# Substitutions in a nanobody against ribosomal protein bL12

The target is large ribosomal subunit protein bL12 from Flavobacteriales.

Target sequence: MIEKLAEQLVNLTVKQVNELAIFLKKEYGIKPETTSVKMENTSSQKEKTYEKEEKNFFNIILKSSGNSKLSVVKLVKEITGKGLKESKDLVDNIPSLLKESVNKKEAEDFKNRFEEIGAEVELK

Starting nanobody, numbered sequentially along the chain: QVQLVETGGGSVQAGDSLTLSCAASERISSFFTLGWYRQVPGKEREPVAALDPGTGTTNYADSVEGRFTISRDNAKNTMYLRMSSLKPEDTAVYYCAASYLDSRGRLYRYWGQGTQVTVSS

Backbone model:
Amino acid sequence: MIEKLAEQLVNLTVKQVNELAIFLKKEYGIKPETTSVKMENTSSQKEKTYEKEEKNFFNIILKSSGNSKLSVVKLVKEITGKGLKESKDLVDNIPSLLKESVNKKEAEDFKNRFEEIGAEVELK
Amino acid sequence: QVQLVETGGGSVQAGDSLTLSCAASERISSFFTLGWYRQVPGKEREPVAALDPGTGTTNYADSVEGRFTISRDNAKNTMYLRMSSLKPEDTAVYYCAASYLDSRGRLYRYWGQGTQVTVSS
Repeated sequence: MIEKLAEQLVNLTVKQVNELAIFLKKEYGIKPETTSVKMENTSSQKEKTYEKEEKNFFNIILKSSGNSKLSVVKLVKEITGKGLKESKDLVDNIPSLLKESVNKKEAEDFKNRFEEIGAEVELK
Repeated sequence: QVQLVETGGGSVQAGDSLTLSCAASERISSFFTLGWYRQVPGKEREPVAALDPGTGTTNYADSVEGRFTISRDNAKNTMYLRMSSLKPEDTAVYYCAASYLDSRGRLYRYWGQGTQVTVSS
């Protein structure tokens, strides 16, 4: 019933939710929808990932510092190489560009590190 | 007004090396990103290499990875693109670029005039 299904969903870990989304997409054609995945590029990516040249240059944009502003400022300082004041200004004036023209692996690593401390990052 | 001036282009044979220089009218250490782009007539300008002057990290297009090296000399206000193992498909006009991020978060990009690189078989 719907109540049992809802109970199962709230008990899933983040990894299990990701696996379920991949399974639903693959087996039933159900596309997951999240607040961070409204970009047209995400939808077209699955059609073009195998057939076109991969994007090698990404910009990293801080969208939200979340609840751990001090931790985000420290990470911004580490990543940008800027001073503490400049890094705090970047966090205070979101959305802010943190890096330009980094490779895909580096961009995803930075995004994951920000998301681990509650920040929201967009790769463009 | 920022000025970027490319030099070092020319005609070479496949397998040769060539180094491009880009002199800046302002301190290159103060830019947000330094880069090289190239354009074949009738096609869009494409990124080739990028350098973060603050951290020293670099990035390259897949087609030039392992053959091209972006670098800079802050004392000379100059950035470089060392191109080795050149191929005919590397023939293009090469542009240096520098971006500046102002205090309001606006990104400005400055371009050089371009220098022709021609690689013959």

Nothing here is measured: all structures and binding outcomes are computed predictions.

## Design 1: T33R/S99K

T33R in CDR1 with S99K in CDR3 ranks far worse than the starting nanobody. Both original side chains hydrogen-bond to target E100, and T33 also packs against it. Positive charges might seem ideal beside a glutamate, but the model cannot place this variant reliably. Two long side chains may crowd a space that suits short ones.

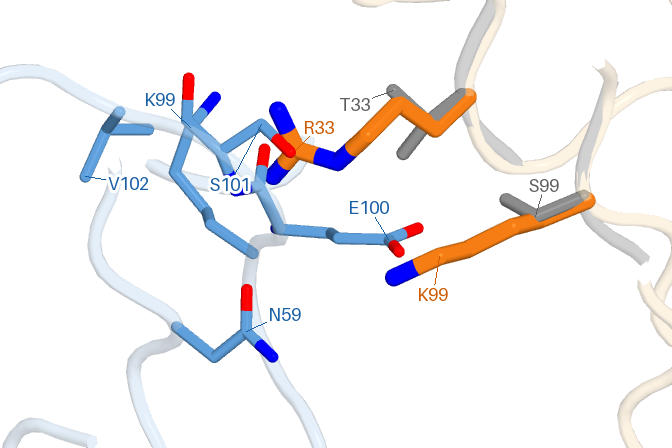
T33R/S99K overlaid on the earlier pose near target K99, E100 and S101, with old side chains gray, new ones orange and target residues blue. The close-ups each come from a single predicted structure, whose polar contacts are dashed; a bond that most other predictions lack is treated as absent in the text.

## Design 2: D52W/L107R

With D52W in CDR2 and L107R in CDR3, predicted affinity is essentially unchanged. W52 gives up the aspartate's salt bridge to target K99, but lies along target residues 99–102 and hydrogen-bonds to the E100 backbone. R107 keeps the leucine's packing against target L97 and adds a salt bridge to E100. The gains may simply offset the loss, and the starting nanobody remains the current lead.

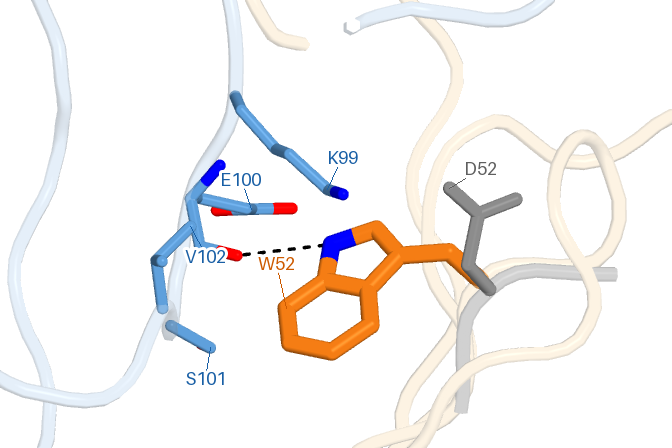
D52W beside target K99, E100, S101 and V102, with the old binder overlaid on the new pose.

## Design 3: T57N/N59Y

Predicted affinity decreases sharply with the CDR2 pair T57N/N59Y. Binder T57 only grazes the target, whereas N59 hydrogen-bonds to the backbone of target N56, S101 and V102 and packs against F57 and N103. No dependable pose emerges. Losing that compact amide is the likelier cause, though the pair cannot establish it.

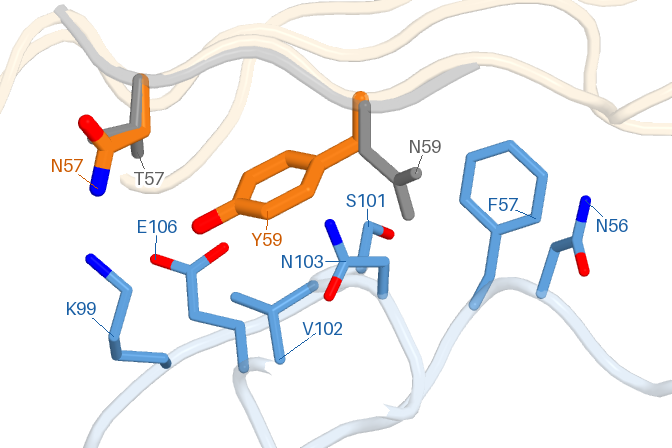
T57N/N59Y overlaid on the earlier pose near target N56, F57, S101 and N103.

## Design 4: N59Q

N59Q alone ranks worse, and its placement on the target is uncertain. Glutamine keeps the amide but carries it one carbon farther out. Hydrogen bonds to a backbone have strict geometric requirements, so this position probably needs asparagine's reach as well as its chemistry.

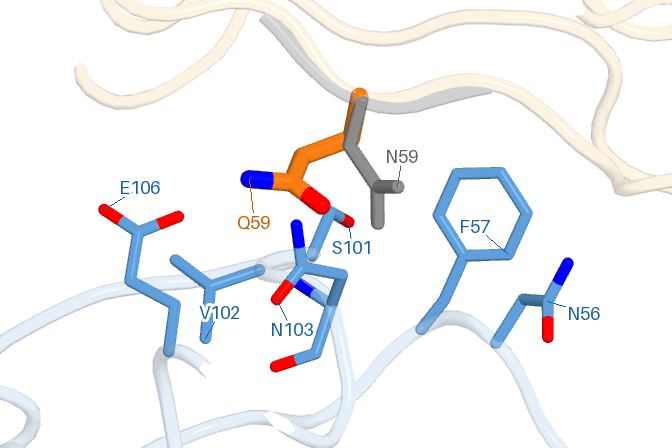
N59Q overlaid on the earlier pose near target N56, F57, S101 and V102.

## Design 5: G54S/T55Y/S99R

Combining G54S and T55Y in CDR2 with S99R in CDR3 increases predicted affinity greatly, making this the current lead. G54 and T55 had little contact with the target. Now S54 hydrogen-bonds to the backbone of target T80, while Y55 bonds to the E78 backbone and rests against G81. R99 replaces serine's hydrogen bond to target E100 with a salt bridge and packs against L97 and E100.

Binder F32 also trades target K99 and E100 for T80, and binder F31 and L101 reach target K82 and E86, respectively. This design alone cannot divide the credit among the substitutions.

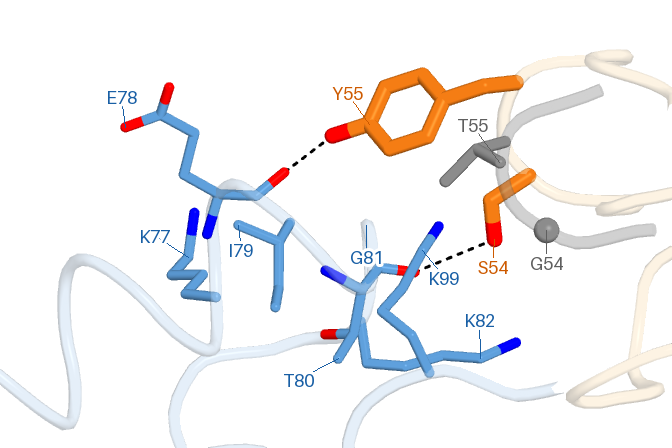
G54S and T55Y beside target E78, T80 and G81.

## Design 6: Y55T

Reverting just one position, Y55T, ranks far worse than the current lead. Threonine holds neither the hydrogen bond to target E78 nor the packing on G81, and binder F32 loses target T80. Tyrosine therefore matters in this lead, probably because glycine leaves room for a flat ring to lie close while the hydroxyl reaches the backbone.

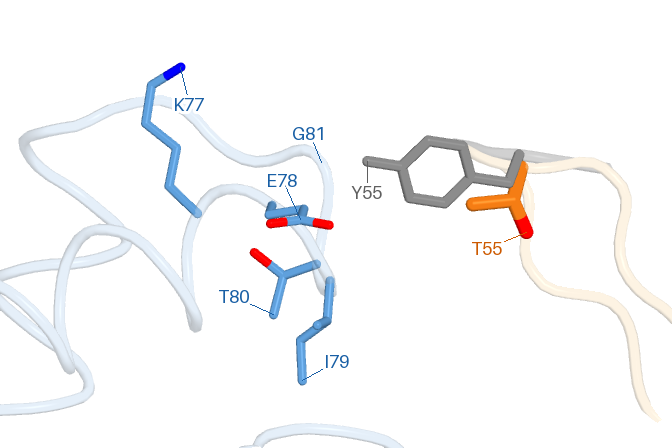
Y55T beside target E78, T80 and G81.

## Design 7: S29D

S29D in CDR1 ranks better and is carried forward. S29 only brushes target K82, D29 has no persistent partner, and binder F32 loses its packing on target L97. These contacts do not explain the gain. Longer-range attraction to the target's lysines is possible, but no salt bridge appears.

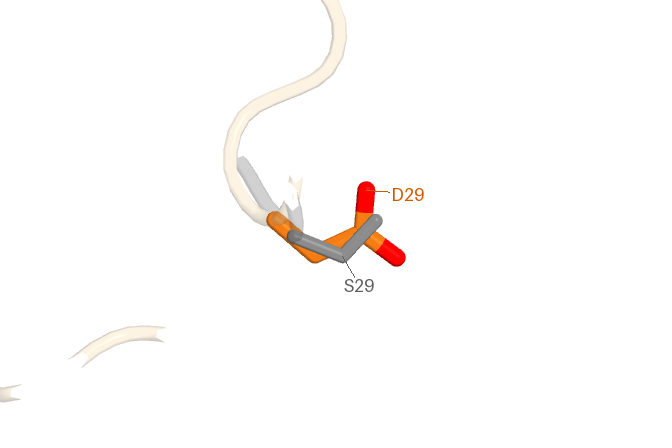
S29D, with no target residue close enough to draw.

## Design 8: S54G/L101Y

S54G in CDR2 plus L101Y in CDR3 brings a large decrease in predicted affinity. In the current lead, S54 bonds to the target T80 backbone and packs on G81, while L101 sits against target E86 and L90. The variant has no trustworthy pose. Glycine removes a hydroxyl and tyrosine may be too bulky for the leucine's place, so either could be responsible.

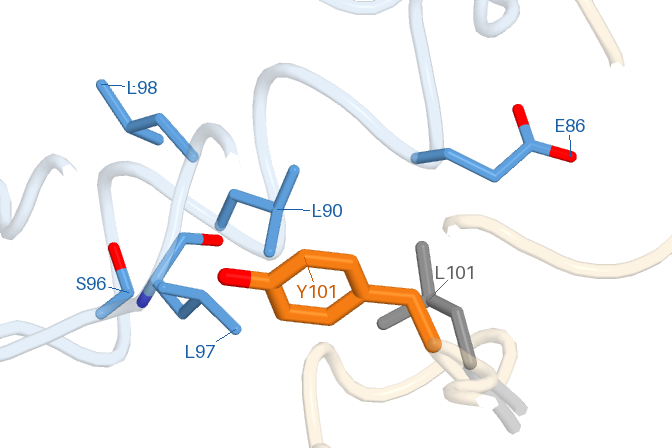
L101Y overlaid on the earlier pose near target E86, L90 and L97.

## Design 9: S30Y/F31Y/T33N

The CDR1 combination S30Y/F31Y/T33N ranks far worse, with no convincing placement on the target. Binder S30 and F31 touch target K82 only lightly, while T33 bonds to and packs against E100. Disturbing that threonine or reshaping the loop could account for the drop.

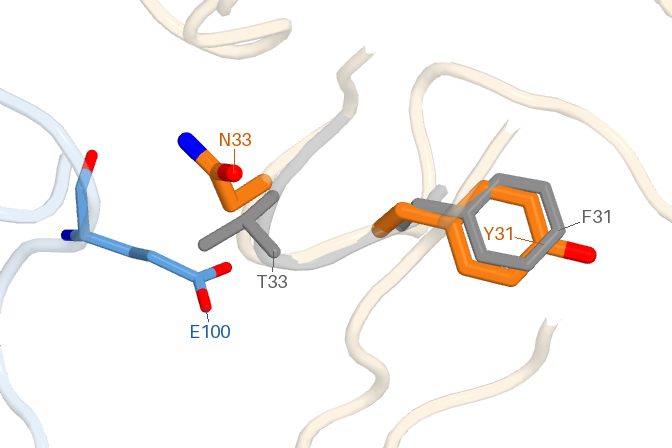
F31Y and T33N overlaid on the earlier pose near target E100.

## Design 10: S30P

On its own, S30P decreases predicted affinity steeply and leaves the binding mode unresolved. The serine's faint contact with target K82 hardly explains this. Proline restricts the backbone and removes its NH, so it may distort the loop that presents binder F32 and T33.

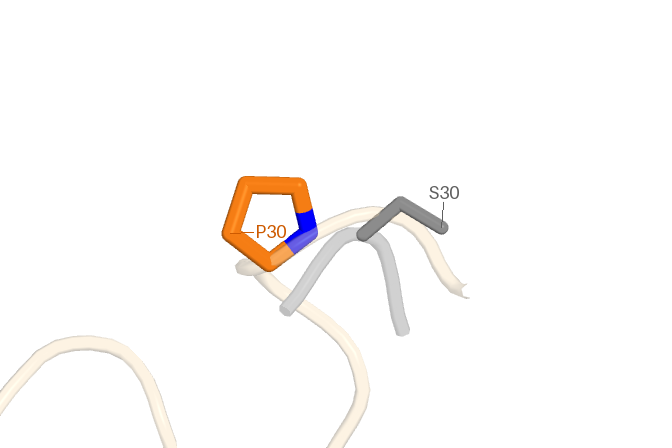
S30P overlaid on the earlier pose, with no target residue close enough to draw.

## Design 11: F32Y/T33S

The conservative CDR1 pair F32Y/T33S ranks worse. Y32 retains phenylalanine's packing against target T80, K82, L90 and L98 and adds hydrogen bonds to the L97 and L98 backbone. S33 keeps threonine's contacts with target E100. The contacts thus give no reason for the decline, although burying a hydroxyl or losing a methyl group could carry a cost.

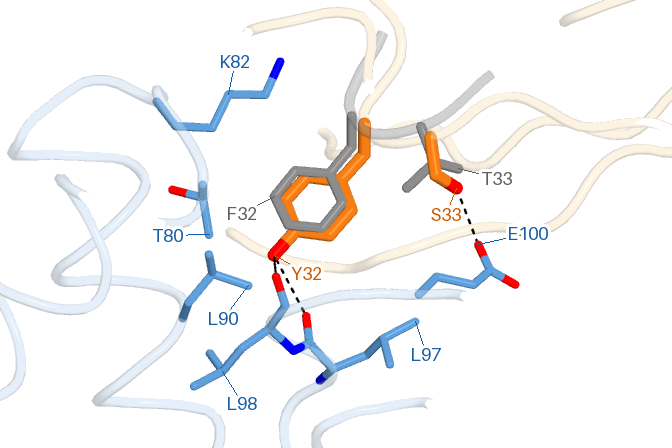
F32Y/T33S beside target T80, K82, L90, L97, L98 and E100.

## Design 12: F32H

Predicted affinity decreases heavily with F32H, and the model settles on no reliable complex. Histidine is aromatic, but smaller and more polar than phenylalanine. The patch formed by target L90, L98, T80 and K82 appears to prefer a fully nonpolar ring.

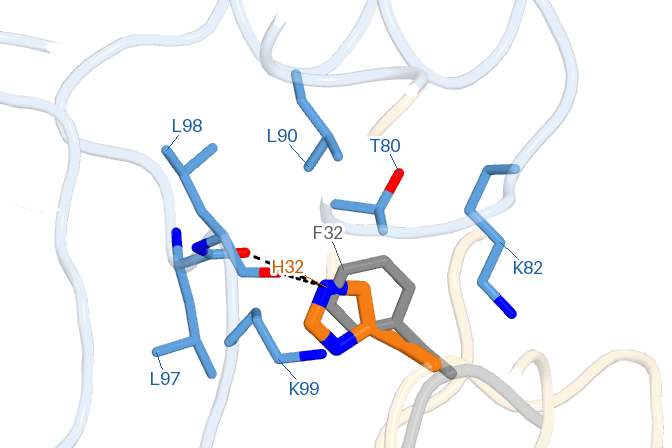
F32H near target T80, K82, L90 and L98.

## Design 13: N59D/G105L/R109E

N59D in CDR2, joined by G105L and R109E in CDR3, ranks far below the current lead, and its pose is indeterminate. Aspartate lacks the side-chain donor that N59 can offer the target backbone. E109 puts a negative charge where arginine paired with target E100, and L105 adds bulk where glycine skims target D89 and N93. Each is a plausible liability.

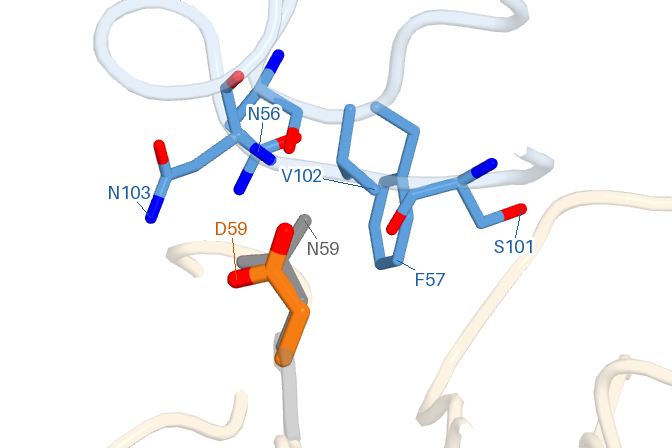
N59D overlaid on the earlier pose near target N56, F57, S101 and N103.

## Design 14: R104K

R104K in CDR3 leaves the ranking about level, so the lead keeps arginine. R104 lightly touches target D89 and N93, and K104 only D89. Exchanging one positive side chain for another seems to matter little at this loose edge.

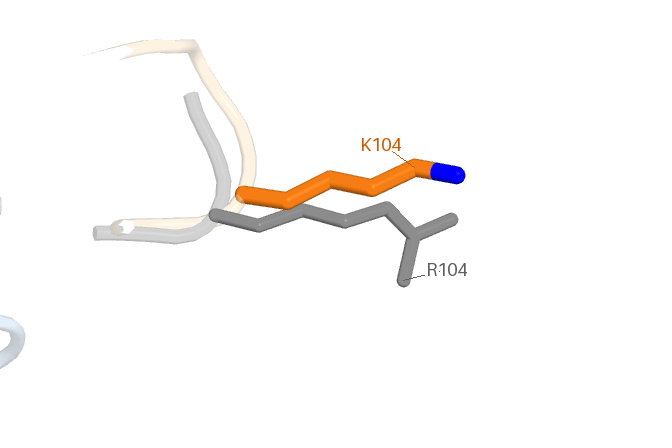
R104K, with no target residue close enough to draw.

## Design 15: F32D/Y55H

Together, F32D in CDR1 and Y55H in CDR2 rank far worse. D32 forms a salt bridge with target K82 but abandons the hydrophobic packing. H55 keeps the bond to the target E78 backbone without resting on G81. The pose shifts: binder L101 gains target K82 and L97, while T33 loses target E100 and S54 loses its bond to T80. The new charge pair apparently cannot repay these losses.

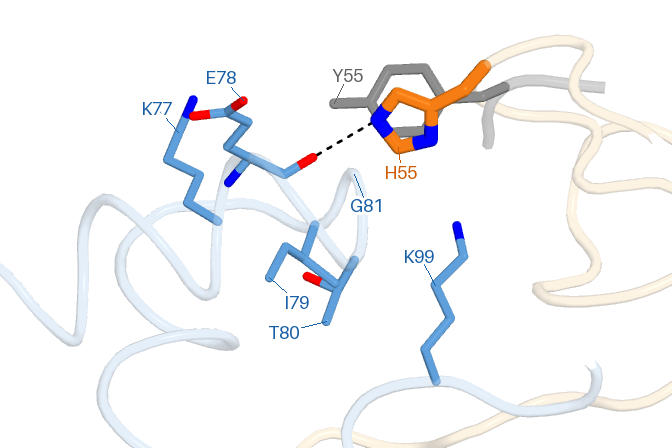
Y55H beside target E78, T80 and G81.

## Design 16: Y100T/D102E

Predicted affinity increases with the CDR3 pair Y100T/D102E, which becomes the current lead. Neither position holds a lasting target contact before or after. Nearby, the backbone of binder R104 gains a hydrogen bond to target D89, and that of S103 loses one to target K85. The effect may be indirect, through loop shape, and cannot be assigned to either substitution.

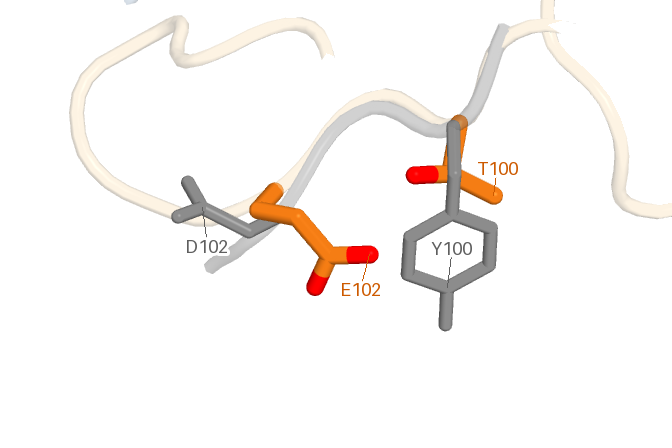
Y100T/D102E, with no target residue close enough to draw.

## Design 17: R99S

The reversion R99S ranks worse, so arginine stays. Serine still hydrogen-bonds to target E100, but the salt bridge and the packing on L97 and E100 disappear. The pose shifts, and binder F32 loses target L90 despite new contacts from binder S30 and L107. Arginine probably helps by supplying both charge and packing surface. Since K99 was tried only alongside T33R, lysine's own effect is unknown.

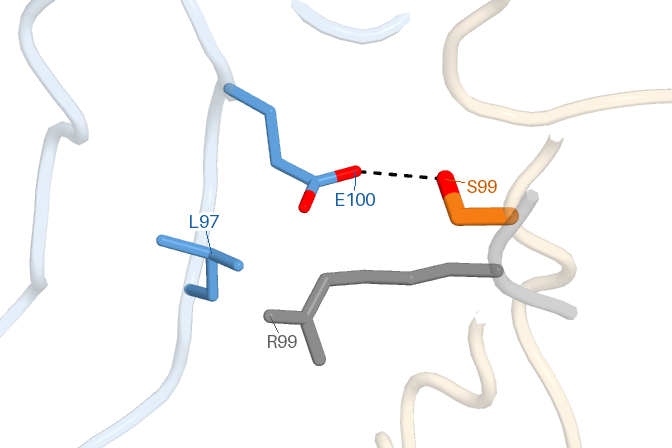
R99S beside target L97 and E100.

## The final design

The best design is design 16, carrying S29D/G54S/T55Y/S99R/Y100T/D102E. It ranks far better than the starting nanobody, and its interface is predicted with confidence.

Final sequence: QVQLVETGGGSVQAGDSLTLSCAASERIDSFFTLGWYRQVPGKEREPVAALDPSYGTTNYADSVEGRFTISRDNAKNTMYLRMSSLKPEDTAVYYCAARTLESRGRLYRYWGQGTQVTVSS

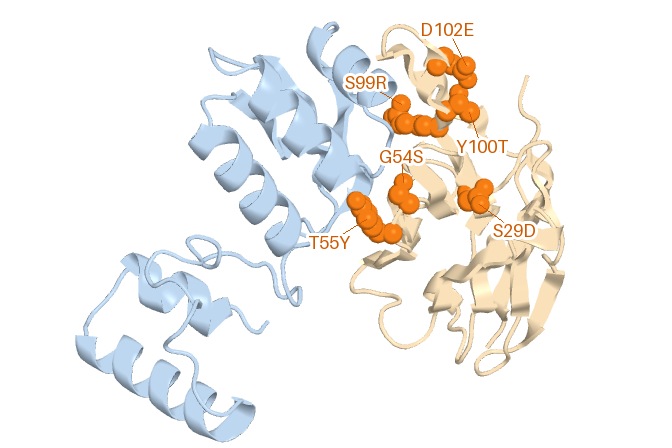
The final complex, with the target pale blue, the binder pale orange and side chains that differ from the start as orange spheres.

## What this target wants from a binder

The predictions favor a nonpolar ring at binder position 32, against target L90 and L98, and tyrosine at 55, lying on target G81 and bonding to the E78 backbone. They favor asparagine at 59, whose short amide meets the backbone of target N56 and S101, and arginine at 99, which packs on target L97 and pairs with E100. Single substitutions support each of these choices.

Less directly supported are small hydroxyl side chains at binder 33 and 54, leucine at 101 and arginine at 109, all changed only in combinations. Position 104 accepts lysine, and 52 and 107 tolerate the tryptophan and arginine pair. D29 and the T100/E102 pair improve predicted affinity without steady target contacts of their own.

The predictions argue against polar replacements at 32, shorter side chains at 55, longer or acidic ones at 59, proline at 30, and long positive side chains at both 33 and 99. Added hydrogen bonds or salt bridges appear to help only when the surrounding fit is preserved.